Researcher: The starting design is a 68-residue minibinder: MSEKEEALQTIENAVREVRQEYLEALAAAGSEDDEEVIELLKKLELAVFYYDEYSEDIDGNGEFDFDQ

Its target is a bacterial isochorismatase-like domain-containing protein: MKIHAEDAVIVVIDEQPTFLAAIHEADRVVHRTQFLLEAAKLLNIPVLATEQYPERMGGTHEAIAPLVSQPIVGKMAFSAAGAEAFVAQLEATQRNQVVLVGIESHICVTQTAVDLLGSEYDVFLAEDAISARSSGMHTVAMQRLRDIGAVITHTESVVYEAMGGADHGAFRDVLGLVKRFAG

Computed backbone of the complex, before any changes:
């Protein structure tokens, strides 16, 4: 299944500096998330975000927070689908293709993916923008989610699929973005 | 102080602060069935969960010490 810009929504899970500090390759997660979200602006893809217990743990990373829809939903559940405000935001997009990024691969990302698959969303995991405290935890989570019907992909693949090709009006801007975030 | 040490300090502060709020709410309500007491306990348990996870990454302790 390919991503279509008119049916896609990006969901950023708990990219908070307090938690990112212990994450394997956290700088890559933030960098690839930032790339994806900048591209989402060019492609008119809505972006939602959640935060785990932000009143005490702090909010979303400063490179990411300006790029997501407001308000950012705080939650106490691990699954974003356990937060009614998030579910309402997601339903309001009327989008069926959910692209997940964020942390942790095997906790909040996994539980969100499982719940959204159960609610008949098409779930895509932009793997290069997802991580956990260790690469082993991450690898098992990605294998499990693929086995239950999620699509494992990369942020660059999401962007090029949503754009479709050189005929898209944002083609040059997207290529410029790809070059700026090269890596 | 490293980013990991700062993060652990943030989580530790969260545990201590919400624990104090929980104990004050419990004393005021006189019951564990009070809605505010229940909500604060959930917050406390979540903060302790993160402290335990992150302290294992830094020093291998894995359990919060309420006596400090």
């Amino acid at each position: 299944m390919k991503i279509h810009a008119e049916d896609a929504v990006i969901v950023v899970i708990d990219e908070q500096p307090t938690f990112l500090a212990a994450i394997h390759e956290a700088d890559r997660v933030v960098h690839r998330t930032q790339f994806l979200l900048e591209a989402a602006k060019l492609l008119n893809i809505p972006v939602l975000a959640t935060e785990q217990y932000p009143e005490r743990m702090g909010g979303t990373h400063e490179a990411i927070a300006p790029l997501v829809s407001q308000p950012i939903v705080g939650k106490m559940a691990f699954s974003a689908a356990g937060a009614e405000a998030f579910v309402a935001q997601l339903e309001a997009t009327q989008r069926n293709q959910v692209v997940l990024v964020g942390i942790e691969s095997h906790i909040c990302v996994t539980q969100t993916a499982v719940d959204l698959l159960g609610s008949e969303y098409d779930v895509f995991l932009a793997e290069d923008a997802i991580s956990a405290r260790s690469s082993g935890m991450h690898t098992v989570a990605m294998q499990r989610l693929r086995d239950i019907g999620a699509v494992i992909t990369h942020t660059e693949s999401v962007v090029y699929e949503a754009m479709g090709g050189a005929d898209h009006g944002a083609f040059r801007d997207v290529l410029g973005l790809v070059k700026r975030f090269a890596g | 102080m490293s980013e990991k040490e700062e993060a652990l300090q943030t989580i530790e502060n969260a545990v201590r602060e919400v624990r104090q709020e929980y104990l004050e709410a419990l004393a005021a309500a006189g019951s564990e069935d009070d809605e505010e007491v229940i909500e604060l306990l959930k917050k406390l348990e979540l903060a302790v969960f993160y402290y335990d996870e992150y302290s294992e990454d830094i020093d291998g302790n894995g359990e919060f010490d309420f006596d400090q």

How does the binder sit?

Modeller: All structures and binding effects here are computed, and none is measured. On binder helix 1, A7, T10 and I11 rest against target T18, I11 and A14 meet target M57, and E17 and E21 form salt bridges with target R56. On helix 2, K43, L46, F49 and Y50 cover a patch made of target F19, Q52, Y53, M76 and F78. Farther along, binder E53 pairs with target R133, and binder Y54 lies against target F19 and A22.

Researcher: Relative to the starting design, is the E21→D/L46→F variant a tighter or a looser binder?

Modeller: Looser, by prediction. Binder D21 keeps the salt bridge to target R56, and F46 touches target Q52, Y53, M76 and F78 just as leucine does. The contacts don't explain the loss, and the start remains the parent sequence.

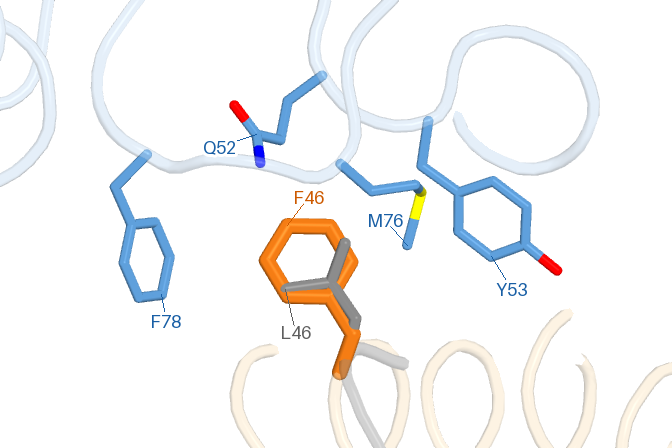
Binder L46→F beside target Q52, Y53, M76 and F78, with the old side chain gray, the new one orange and target residues blue. Throughout, dashed lines are the polar contacts of just the one model drawn; the description keeps to bonds found in a majority of the models.

Researcher: Does E21→I/L46→R leave binding intact?

Modeller: No, it severely impairs predicted binding, and no reliable bound arrangement emerges. Isoleucine cannot form the salt bridge to target R56, and arginine brings a charge into leucine's largely hydrophobic surroundings. Either could be responsible.

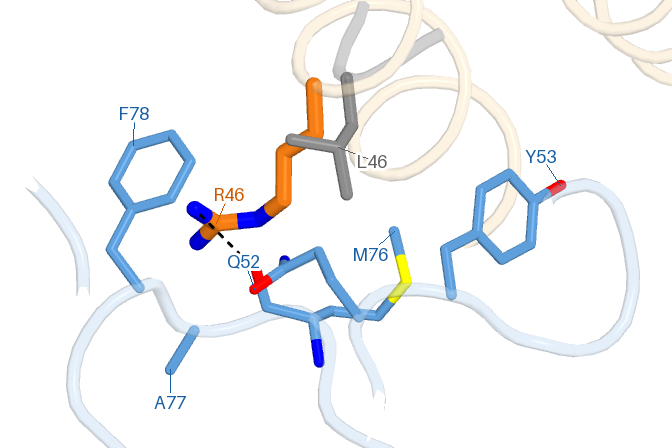
Binder L46→R with target Q52, Y53, M76, A77 and F78.

Researcher: Tell me whether the A7→G/Q68→R variant gains or loses affinity.

Modeller: It gains predicted affinity and becomes the parent sequence. Without its methyl group, binder position 7 only grazes target T18, while loop position 68 has no lasting contact before or after. Binder T10 now reaches target M57, I11 reaches target F19, and Y50 reaches target F78, though binder E53 loses its packing against target R133. Glycine may let helix 1 settle closer, but its effect isn't separated from arginine's.

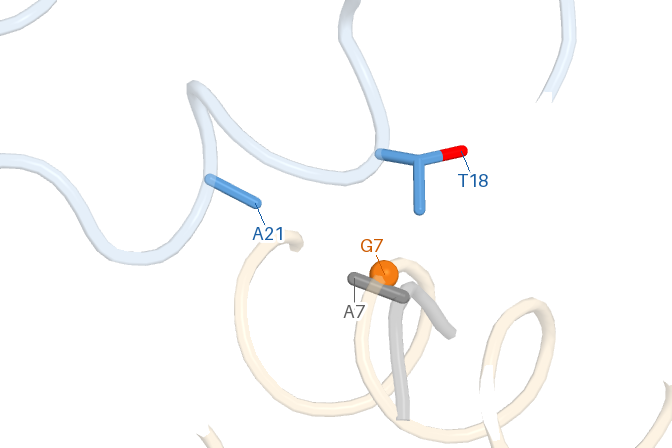
Binder A7→G near target T18 and A21.

Researcher: Does the L46→V/E53→T variant hold on to the target more tightly?

Modeller: Seemingly not; its modelled grip stays similar. The shorter V46 keeps target M76 but loses Q52, Y53 and F78. Binder T53 retains a backbone hydrogen bond to target R133 without the salt bridge. Those lost contacts appear dispensable in this combination, but the parent sequence stays as it is.

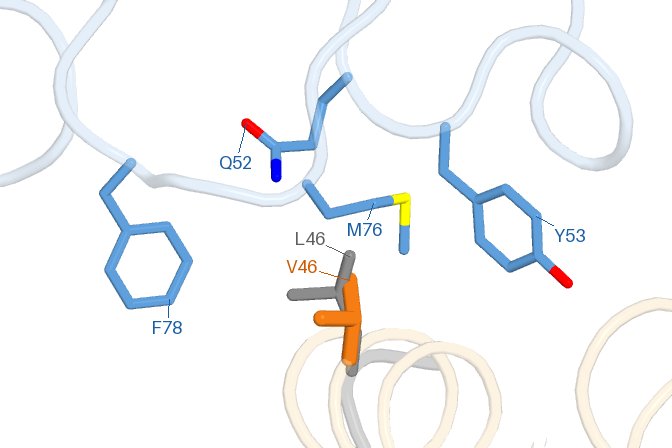
Binder L46→V with target Q52, Y53, M76 and F78.

Researcher: Suppose G7→A/K43→R were introduced. What would happen to binding?

Modeller: It would be expected to weaken. Binder R43 lies against target Y53 and M76, as lysine does. Alanine again presses on target T18, and binder Y54 gains a hydrogen bond to the target F19 backbone. However, binder T10 loses target M57, I11 loses target F19, and E53 loses its backbone hydrogen bond to target R133. This partial reversal suggests that even a methyl at position 7 holds helix 1 away.

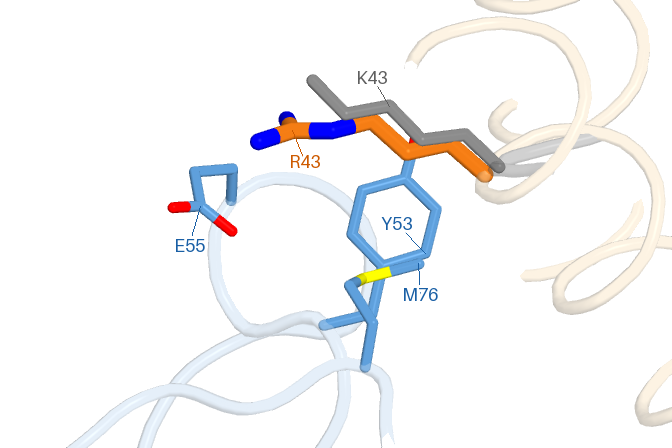
Binder K43→R beside target Y53, E55 and M76.

Researcher: Relative to the parent sequence, is K4→I/K43→Y tighter or looser?

Modeller: Much looser, the prediction says. Binder K4 brushes target A21 and A22, whereas I4 brushes only A21. Binder Y43 still meets target Y53 and M76, and binder D57 even gains a salt bridge to target R133. Losing two positive charges or adding a rigid ring might matter, but the contacts offer no clear cause.

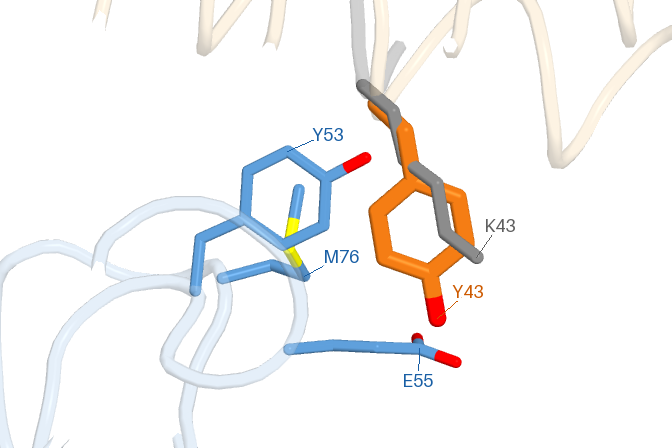
Binder K43→Y beside target Y53, E55 and M76.

Researcher: Does binding survive K43→I/Y54→D intact?

Modeller: No, computed binding is badly impaired, and the binder cannot be placed with confidence. In the parent sequence, Y54 nestles against target F19, A22 and R133 and hydrogen-bonds to target E104. Aspartate removes that ring and could repel the glutamate. Isoleucine may also lack lysine's reach toward target Y53 and M76.

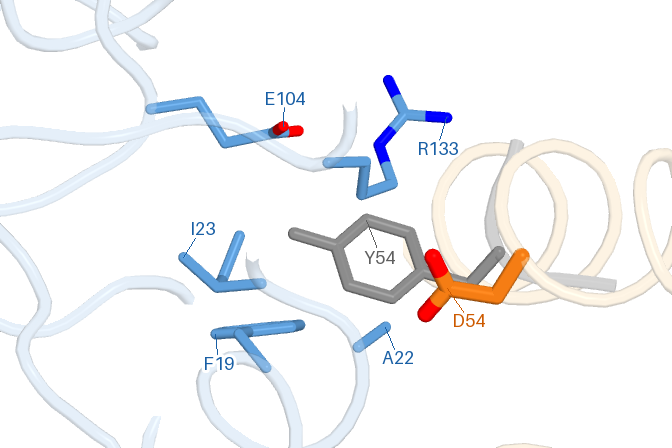
Binder Y54→D, overlaid on the parent's pose, with target F19, A22, I23, E104 and R133.

Researcher: Does the L46→R/F49→L variant gain or lose affinity?

Modeller: It loses a great deal of predicted affinity, leaving no trustworthy pose. Binder L46 and F49 both lean on target F78 in the parent sequence. Both variants carrying R46 fare very poorly, which suggests that charge is unwelcome there, although losing the aromatic ring at 49 may contribute.

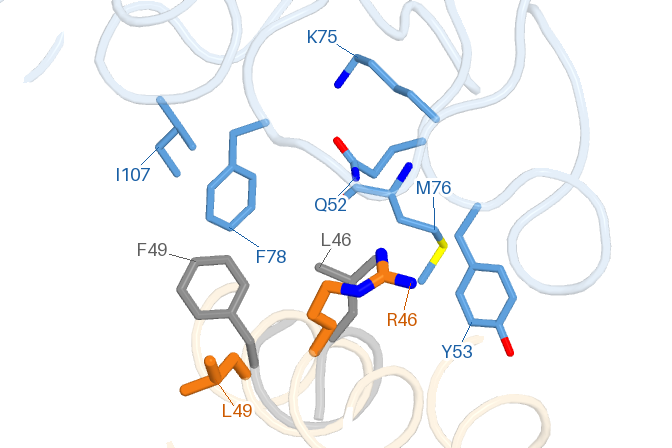
Binder L46→R/F49→L, overlaid on the parent's pose, with target Q52, Y53, K75, M76, F78 and I107.

Researcher: Does E21→W/A47→L grip the target more tightly?

Modeller: Seemingly not; its modelled grip loosens sharply. Binder W21 trades the salt bridge with target R56 for packing. Binder L47 presses on target Y53 and M57, which alanine only skims, and binder E53 adds packing against target R133. Meanwhile, binder T10 and A14 lose target M57, and I11 loses target F19. The added bulk plausibly props helix 1 away from the surface.

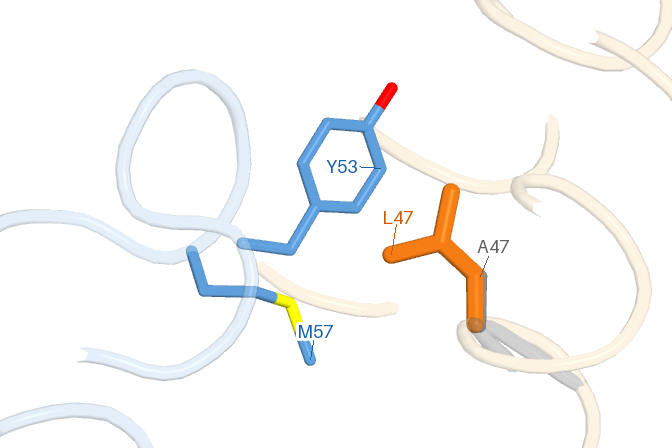
Binder A47→L beside target Y53 and M57.

Researcher: What would happen if the binder carried T10→Y/Y50→K?

Modeller: Binding is predicted to weaken greatly, with no dependable placement on the target. In the parent sequence, T10 sits against target T18 and M57, where tyrosine may be too large. Binder Y50 covers target F19, Q52 and F78, and a flexible, charged lysine is probably a poor substitute for its flat ring.

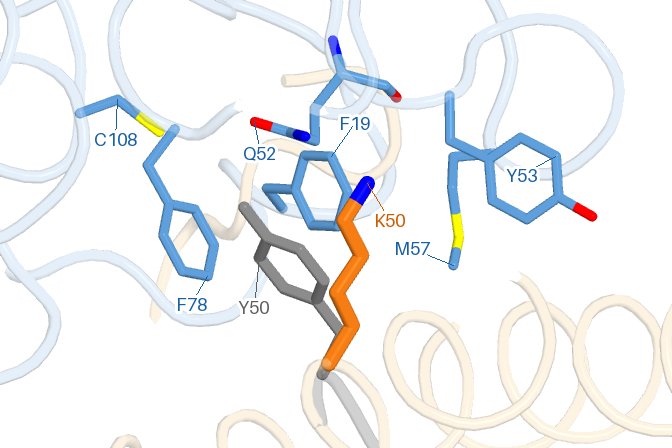
Binder Y50→K, overlaid on the parent's pose, with target F19, Q52, Y53, M57, F78 and C108.

Researcher: Is T10→V/V18→T a tighter or a looser binder than the parent sequence?

Modeller: Tighter in the prediction, so both mutations join G7 and R68 in the parent sequence. Binder V10 keeps threonine's contacts with target T18 and M57, offering a similar shape without the hydroxyl. At binder position 18, valine hardly reaches target Y53, whereas threonine rests against it and forms a hydrogen bond. Binder L46 loses its contact with that tyrosine. Both swaps plausibly match polarity to the surroundings, but neither can be credited alone.

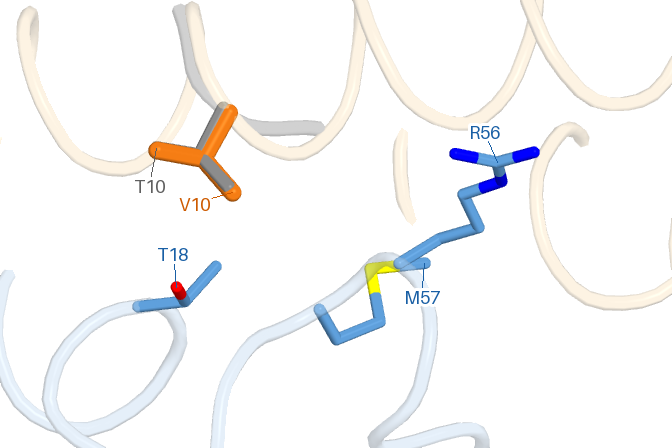
Binder T10→V with target T18, R56 and M57.

Researcher: Does D57→E/D59→N leave binding intact?

Modeller: Yes, predicted binding is essentially untouched. The longer binder E57 lies against target R133, which aspartate only grazes, and position 59 makes no consistent contact either way. The extra contact brings no evident benefit, and neither mutation is kept.

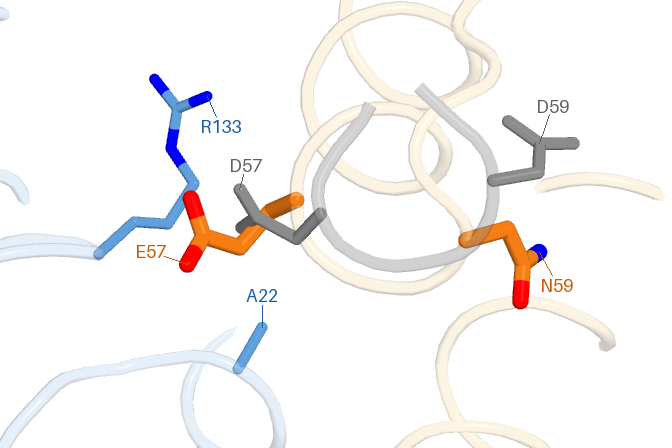
Binder D57→E/D59→N with target A22 and R133.

Researcher: Tell me whether K42→R/K43→R gains or loses affinity.

Modeller: Neither; computed affinity is about the same, and the parent sequence stands. Both binder positions keep their charge, with 42 still skimming target M76 and 43 still against target Y53 and M76. This tolerance points toward alanine as the cause of the earlier G7→A/K43→R loss, though the background differs.

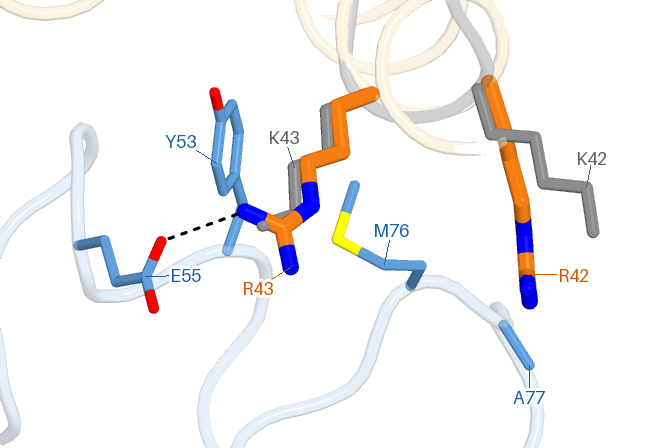
Binder K42→R/K43→R with target Y53, E55, M76 and A77.

Researcher: Does the I11→Y/E21→D variant hold on more tightly?

Modeller: Seemingly not; its predicted hold is far weaker, and its position becomes uncertain. Binder I11 fits among target T18, F19 and M57, where a larger ring with a hydroxyl may not fit. Aspartate also shortens the acid facing target R56, and since both variants carrying D21 lose ground, it may share the blame.

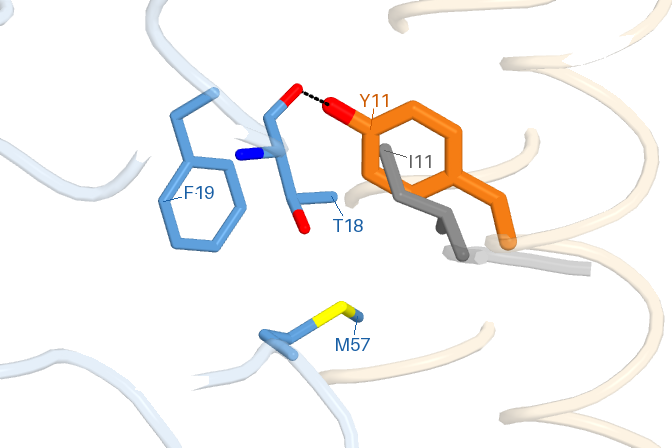
Binder I11→Y among target T18, F19 and M57.

Researcher: Suppose K43→R/E45→D were introduced. How would binding respond?

Modeller: Little change is expected. Binder R43 again preserves the contacts with target Y53 and M76, and neither acid at position 45 engages the target steadily. These conservative mutations are not carried forward.

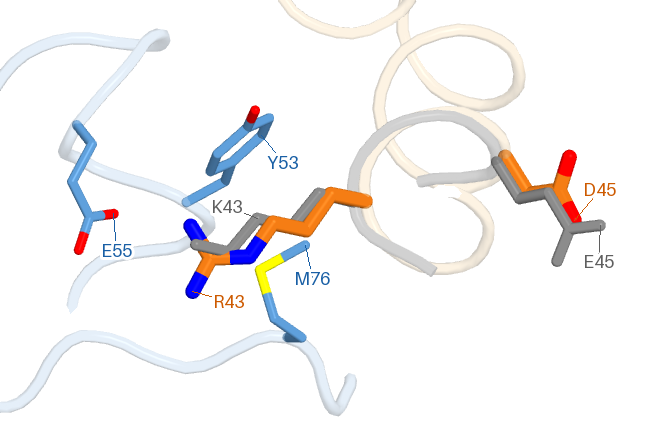
Binder K43→R/E45→D with target Y53, E55 and M76.

Researcher: Which design comes out best overall?

Modeller: The one carrying A7→G/T10→V/V18→T/Q68→R, which has a confidently modelled interface and is predicted to bind far better than the start: MSEKEEGLQVIENAVRETRQEYLEALAAAGSEDDEEVIELLKKLELAVFYYDEYSEDIDGNGEFDFDR

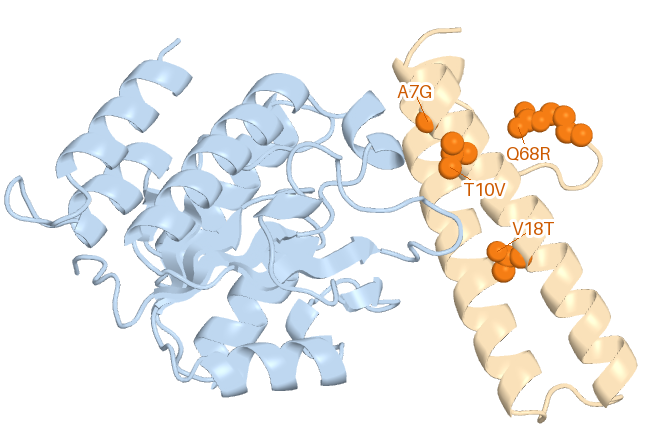
The whole final complex, with the target pale blue, the binder pale orange and side chains that differ from the start as orange spheres.

Researcher: What does this target want from a binder?

Modeller: The predictions favor a close-fitting helix 1, with glycine at 7 and branched aliphatic V10 and I11 against the patch of target T18, F19 and M57. Small alanines at binder 14 and 47 appear to leave room for that fit. Polar groups suit places where they have partners: binder T18 with target Y53, and binder E17 and E21 with target R56.

On helix 2, they favor lysine or arginine at 43 along target Y53 and M76, and leucine or valine at 46 beside target M76. The best design also keeps its aromatic rings, with F49 and Y50 on target F78, Y50 and Y54 on target F19, and Y54 hydrogen-bonded to target E104. Binder positions 42, 45, 53, 57 and 59 tolerate the substitutions tried.

Because the mutations come in pairs, these individual preferences are inferences. With that caution, the predictions argue against arginine at binder 46, charged replacements for the tyrosines at 50 and 54, isoleucine or tyrosine at 43, replacing E21, and extra bulk at 7, 10, 11 or 47.